Our target was a DUF3892 domain-containing protein from Clostridium.

Target sequence: MQFAFRSSHIIQDTIKNNNNDVIAYKLENGDIIMKEEAVSMASQGLIRGVTIESDSEGNEHLKNIEDPNSMS

Starting nanobody, numbered sequentially along the chain: QVQLQESGGGLVQAGGSLRLSCAASGNVGIIIRSGWYRQAPGKERELVASISSGGNTNYADSVKGRFTISRDNAKNTVYLQMNSLKPEDTAVYYCAALVQWIDYRYGPRIEPGVYWGQGTQVTVSS

Backbone model:
Amino acid sequence: MQFAFRSSHIIQDTIKNNNNDVIAYKLENGDIIMKEEAVSMASQGLIRGVTIESDSEGNEHLKNIEDPNSMS
Amino acid sequence: QVQLQESGGGLVQAGGSLRLSCAASGNVGIIIRSGWYRQAPGKERELVASISSGGNTNYADSVKGRFTISRDNAKNTVYLQMNSLKPEDTAVYYCAALVQWIDYRYGPRIEPGVYWGQGTQVTVSS
């Protein structure tokens, strides 16, 4: 059995416009990628520790599976 | 305000090649990442290829080895060379750019934005 090993990325930071909409993400390697690119990469398993969420208008973004600021 | 204009789409037979161009104009600011996306009827828009200002590239698995993204910083233009085209590559192709407006008093900023072209149709016949 052969495996294709892929590099996975970690989101270090989010980038928002003045309306507080997420538009891009900063990766662990310093690259900044557009939100739409990040969603595509996450759907292919290339970003660790995230899920893809849709807002009420159907726009997709990433959410960390565990949010340390959401401890209850 | 930034405008992106795609060109180079069209009808081509399977196995053929096309070269897409995306020219940025207007108040272009600093383009820190550019990409090509595509959307076929009834499907979600997907990343095809992206390139950073430093030259780092990212490709969808379905196009690796067949498509090449490149850019010409002097012309603010990004290219997608598409070789060995398949009917499954049929879609509207969109160019997108992440632009950062520099406020020279307070660092890069203040309002980074994503801009999209209007799309160009690529049709690959069998």

All the structures and binding outcomes here came from computation, and none was measured.

## Trial 1: A96L

We begin in the binder's CDR3, where A96 rested against the target's M34 and was replaced with leucine. Predicted binding was weaker, so the starting design remained the parent sequence. The variant could not be placed reliably on the target, perhaps because the space beside M34 was too tight for leucine.

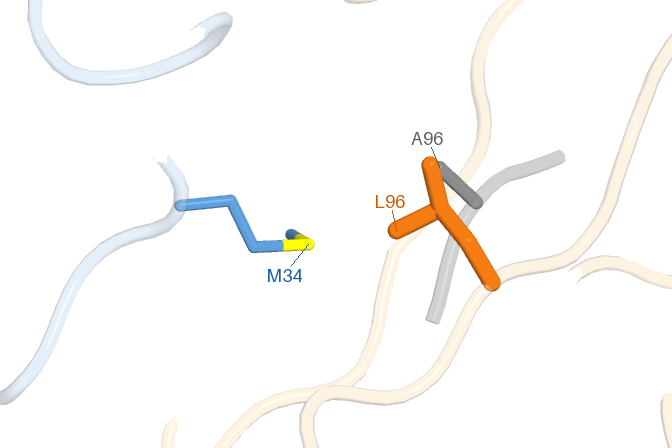
A96L beside target M34, with the old side chain in gray, the new one in orange and the target in blue. Throughout, dashed lines are the polar contacts of just the one model drawn; the text goes by what most predictions agree on, which may be fewer bonds.

## Trial 2: G113F and V114H

Two CDR3 substitutions came together: G113F, where glycine grazed target I23, and V114H, where valine lay against target M34. The pair weakened predicted binding and was dropped. No dependable binding arrangement emerged. The rings may have crowded these hydrophobic target residues, though we cannot separate their effects.

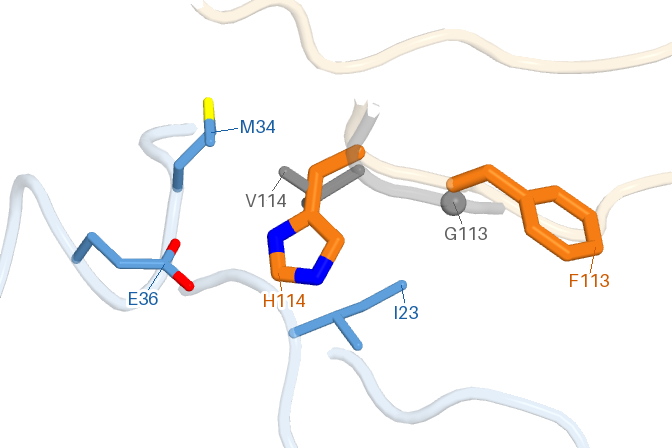
G113F and V114H with target I23, M34 and E36.

## Trial 3: V114I

Here the binder's V114, in contact with target M34, became isoleucine. Predicted binding was essentially unchanged, and valine stayed. Isoleucine still met M34, so its extra carbon apparently added little. Elsewhere, a salt bridge between binder D61 and target R6 was lost.

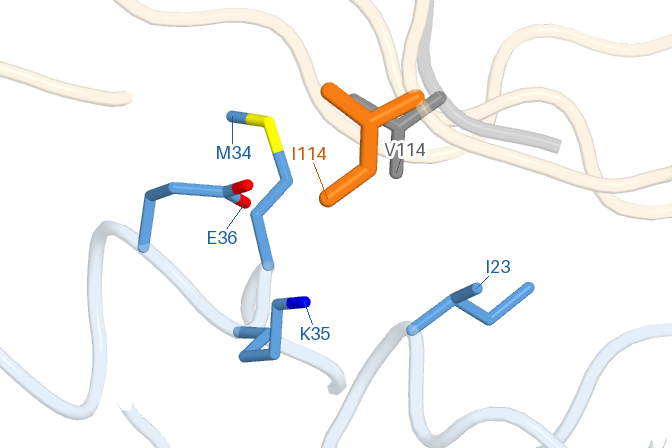
V114I with target I23, M34, K35 and E36.

## Trial 4: V114T

The same valine beside target M34 was exchanged for threonine, which has a similar shape but a hydroxyl in place of one methyl. Predicted binding was much stronger, and V114T entered the parent sequence.

Threonine kept the M34 contact, and the binder's framework W116 now reached M34 too. A compact, more polar residue may have let its neighbors settle around the methionine. No new hydrogen bond appeared, however, so the contacts explained the gain only in part.

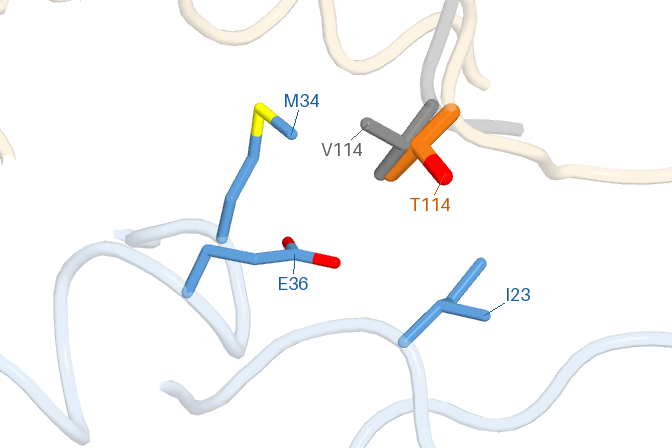
V114T with target I23, M34 and E36.

## Trial 5: G29S

Over in CDR1, binder G29 had no lasting contact with the target. With serine there, predicted binding became much weaker, and the variant was set aside. Serine also stayed clear of the target. Binder R33, Y37 and L47 added contacts with target E37, M34 and S40, respectively, which did not explain the decline.

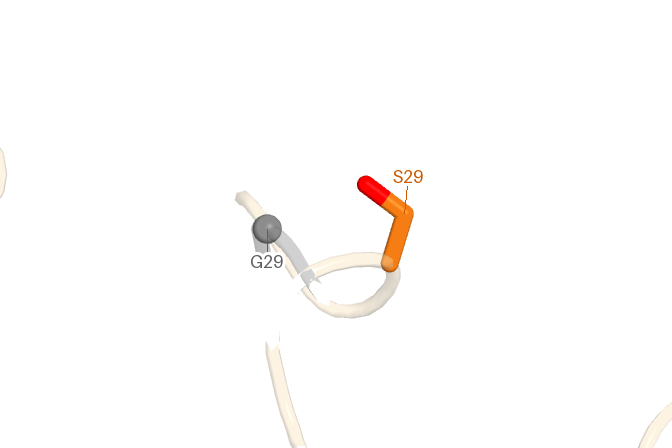
G29S, with the old binder laid onto the new pose and no target residue near enough to draw.

## Trial 6: I30S

Next door, binder I30, likewise without a consistent target partner, became serine. The result was much weaker predicted binding, so isoleucine was retained. Serine found no partner either. Binder W116 lost target M34, while binder R33 and Y37 gained contacts with target E37 and M34. Possibly the isoleucine helped to maintain the shape of CDR1.

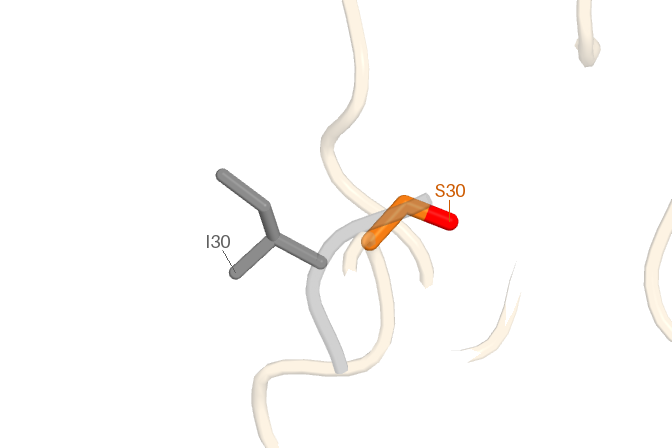
I30S, with no target residue close enough to show.

## Trial 7: L98N

In CDR3, L98 nestled against target A24 and M34, and this trial made it asparagine. Predicted binding weakened sharply, and the parent sequence kept leucine. The modelled complex was too uncertain to interpret, but a polar amide would plausibly be a poor match for that hydrophobic patch.

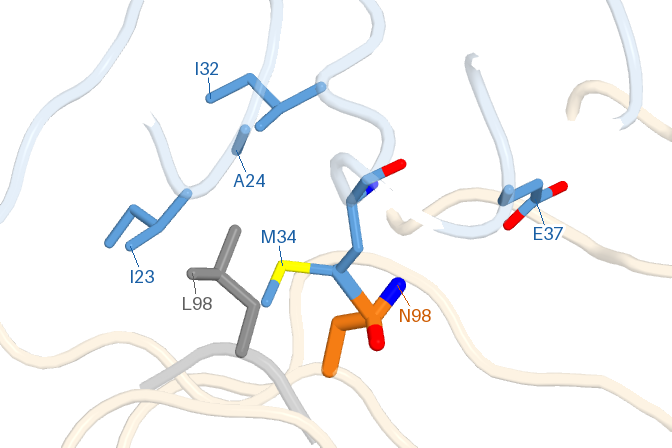
L98N with target I23, A24, I32, M34 and E37.

## Trial 8: V99T

Binder V99, a CDR3 residue that did not regularly touch the target, was changed to threonine. This left predicted binding about where it was, and the substitution was not kept. Threonine made no persistent contact, although binder L98 picked up target I23. A similarly shaped residue outside the contact surface seemed to matter little.

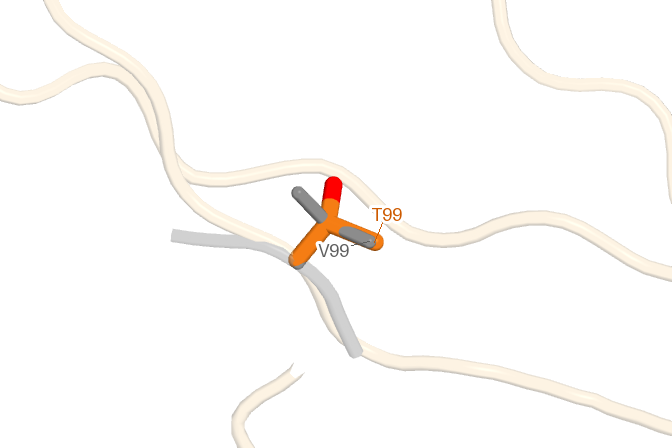
V99T, with no target residue within drawing distance.

## Trial 9: G113E

Glutamate replaced binder G113, which had only brushed target I23. There was no appreciable change in predicted binding, and glycine remained. The glutamate lay against target N17 and hydrogen-bonded to it, while binder L98 gained target I23. The cost of ordering and partly desolvating a charged side chain may have offset these additions.

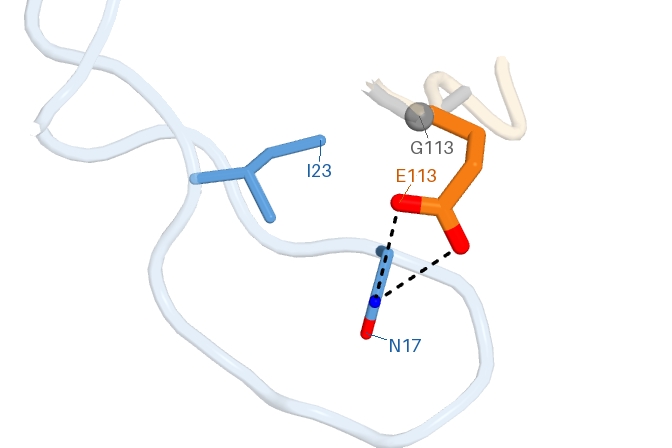
G113E with target N17 and I23.

## Trial 10: S50N and P112S

This trial combined S50N, at a CDR2 serine hydrogen-bonded to target E37, with P112S, at a CDR3 proline touching target I23. Together they gave far weaker predicted binding, and neither was carried forward. The binder's placement became uncertain. Asparagine may have fitted poorly beside E37, or serine may have sacrificed proline's rigidity and hydrophobic contact.

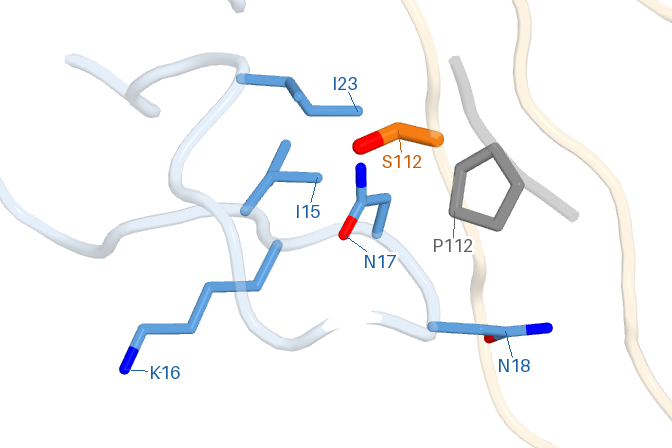
P112S, with the variant laid onto the earlier design's pose, near target I15, K16, N17, N18 and I23.

## Trial 11: G29S and P112W

G29S, at the CDR1 position lacking a target partner, was paired with P112W, at the proline against target I23. Predicted binding was stronger, and both substitutions joined V114T in the parent sequence.

S29 still made no lasting contact, whereas W112 lay against target I15 and I32. Binder L98 also reached I32, and binder R45 formed a salt bridge with target E36, while binder R33 lost its bridge to target D31. Since G29S alone had been unfavorable in the same parent sequence, tryptophan probably supplied the gain by covering hydrophobic surface with its broad ring.

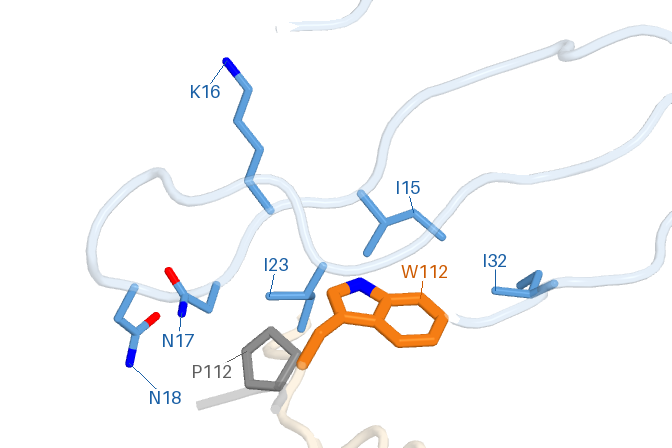
P112W with target I15, K16, N17, N18, I23 and I32.

## Trial 12: T114Y

Binder T114, which by now touched both I23 and M34 on the target, became tyrosine. Much weaker predicted binding followed, and threonine stayed. There was no trustworthy structure to inspect, but the ring was probably too large for a site that had accommodated valine, isoleucine and threonine.

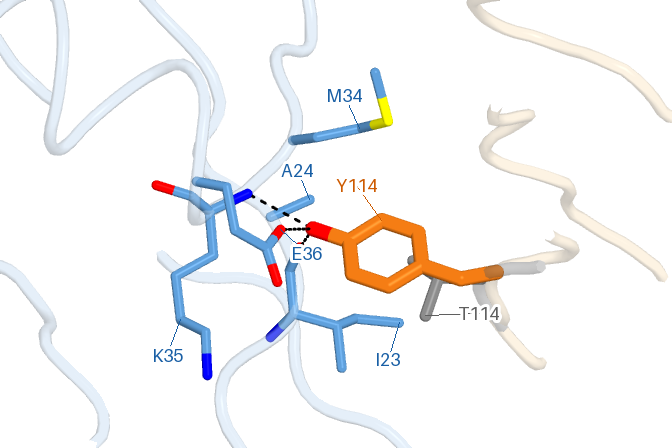
T114Y with target I23, A24, M34, K35 and E36.

## Trial 13: R33I and L98V

R33I replaced a CDR1 arginine that touched target I33 and formed a salt bridge with target E37. Alongside it, L98V shortened the leucine contacting target A24, I32 and M34. Predicted binding was far weaker, and both were discarded. With no reliable complex, we can only suggest that losing the charge, the leucine's reach, or both was responsible.

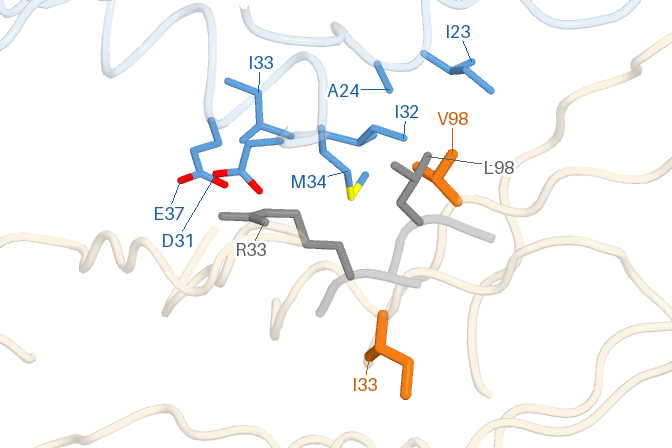
R33I and L98V with target residues including A24, I32, I33, M34 and E37.

## Trial 14: G113K

Lysine took the place of binder G113, still just skimming target I23. This made predicted binding much weaker, so the parent sequence stood. Lysine scarcely reached I23 either, while binder Y37 lost its packing against target E37 and binder L98 lost target I32. As glutamate had been tolerated in an earlier parent sequence, the trouble may have been lysine's charge or length more than the loss of glycine.

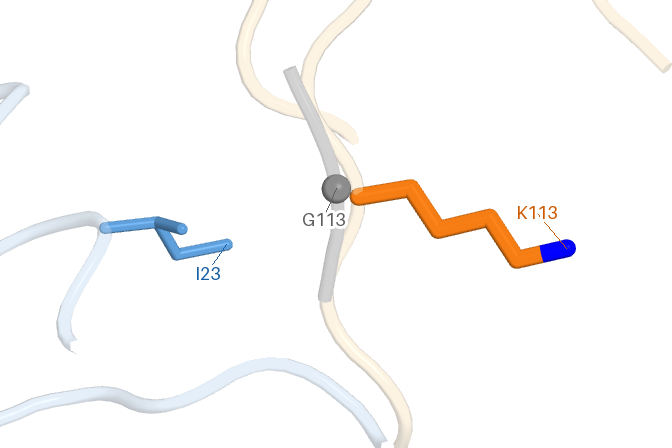
G113K beside target I23.

## Trial 15: S50G

Back in CDR2, S50G removed the side chain that hydrogen-bonded to target E37. Binding was predicted to be much weaker, and serine was kept. Glycine hardly met E37, and the salt bridge from binder R45 to target E36 disappeared, although binder N58 gained target M41. The serine hydroxyl likely helped anchor the E37 carboxylate.

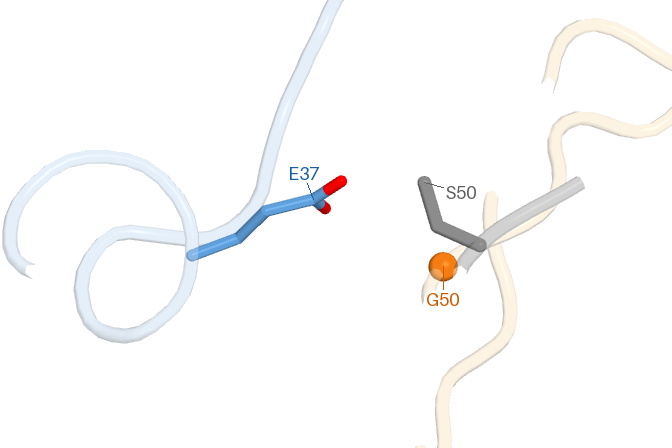
S50G beside target E37.

## Trial 16: L98F and T114P

In CDR3, phenylalanine replaced L98, which contacted target A24, I32 and M34, and proline replaced T114, which contacted target I23 and M34. The combination greatly weakened predicted binding and went no further. No convincing complex was obtained. The ring might have crowded the patch, or proline might have distorted the backbone.

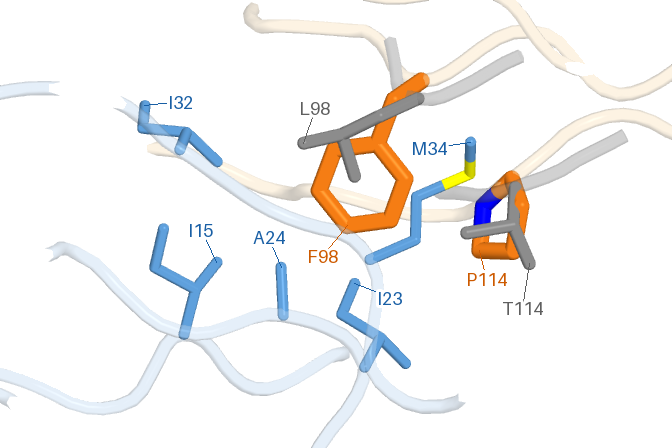
L98F and T114P with target I15, I23, A24, I32 and M34.

## Trial 17: S50H

Binder S50, a hydrogen-bond partner of target E37, was changed to histidine. Predicted binding came out far weaker, leaving serine in place. Histidine pressed against E37 without the hydrogen bond. Binder L98 traded target I32 for I23, and binder R45 lost its bridge to target E36, though binder E44 no longer sat near the like-charged target E60. As with glycine, the missing hydrogen bond offered a likely explanation.

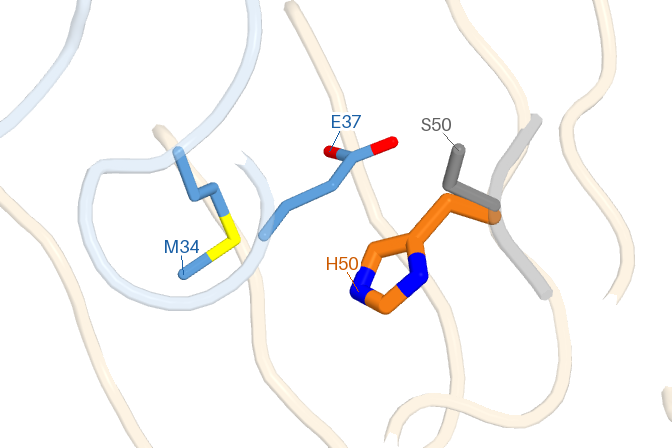
S50H with target M34 and E37.

## Trial 18: L98F and G113L

L98F, at the leucine against target A24, I32 and M34, was combined with G113L, at the glycine grazing target I23. The variant had much weaker predicted binding and was not adopted. Its position on the target was unresolved. Added bulk may have disrupted CDR3 packing, but L98F was never tried alone, so we cannot assign it the loss.

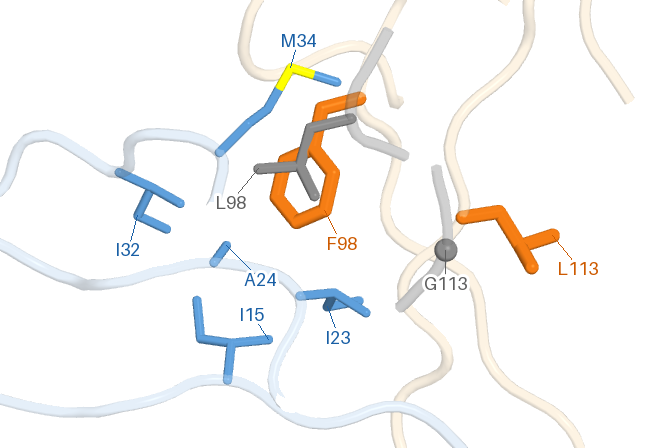
L98F and G113L with target I15, I23, A24, I32 and M34.

## Trial 19: R33G and G113H

R33G removed the binder arginine that touched target I33 and paired with target E37, while G113H put a ring where glycine lightly met target I23. Predicted binding was weaker by a wide margin, and neither was retained. The complex could not be modelled with confidence. The lost salt bridge was a plausible cause, although histidine could have contributed.

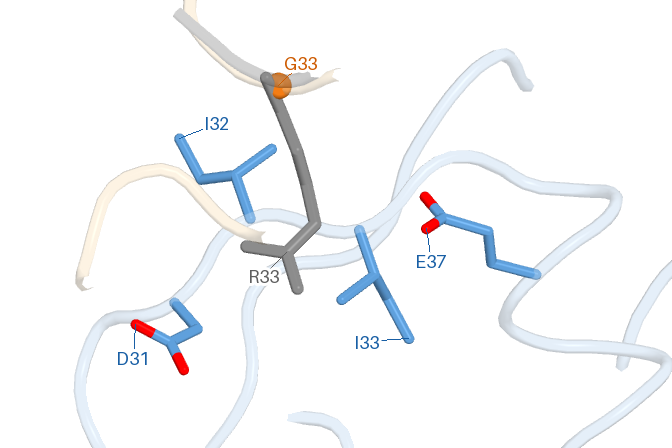
R33G with target D31, I32, I33 and E37.

## What the predictions favored

The best design came from trial 11. It carried G29S, P112W and V114T, and had a confidently modelled interface and much stronger predicted binding than the start.

Final sequence: QVQLQESGGGLVQAGGSLRLSCAASGNVSIIIRSGWYRQAPGKERELVASISSGGNTNYADSVKGRFTISRDNAKNTVYLQMNSLKPEDTAVYYCAALVQWIDYRYGPRIEWGTYWGQGTQVTVSS

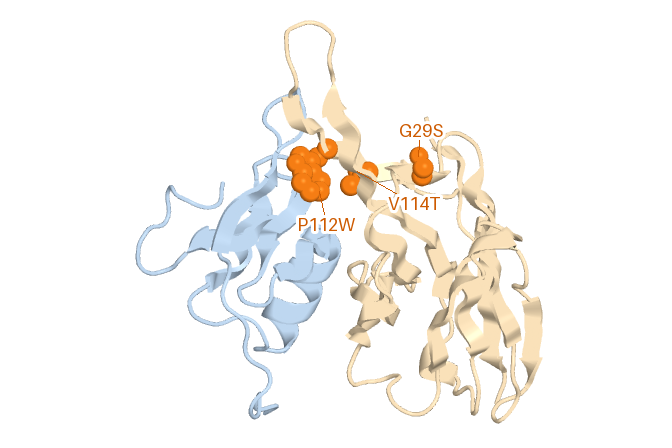
The whole final complex, with the target in pale blue, the binder in pale orange and side chains that differ from the start as orange spheres.

So what did this target want? First, the predictions favored closely fitted cover for its hydrophobic residues I15, I23, A24, I32 and M34. On the binder, that meant a small alanine at 96, leucine at 98, a broad tryptophan at 112 and a compact threonine at 114, supported by W116.

Second, they favored polar and positive partners for the target's glutamates. Target E37 received a salt bridge from binder R33 and hydrogen bonds from binder S50 and N58, while target E36 paired with binder R45. Binder Y37 lay against both glutamates. Among these positions, the evidence was most direct for the small hydroxyl side chain at 50, since R33 changed only in combinations and the others were never varied.

The predictions argued against extra bulk at binder position 96, an aromatic ring at 114, a polar amide at 98, lysine at 113 and removal of the hydroxyl at 50. They also favored caution at CDR1 positions 29 and 30, where lone serine substitutions greatly weakened predicted binding without any lasting contact with the target.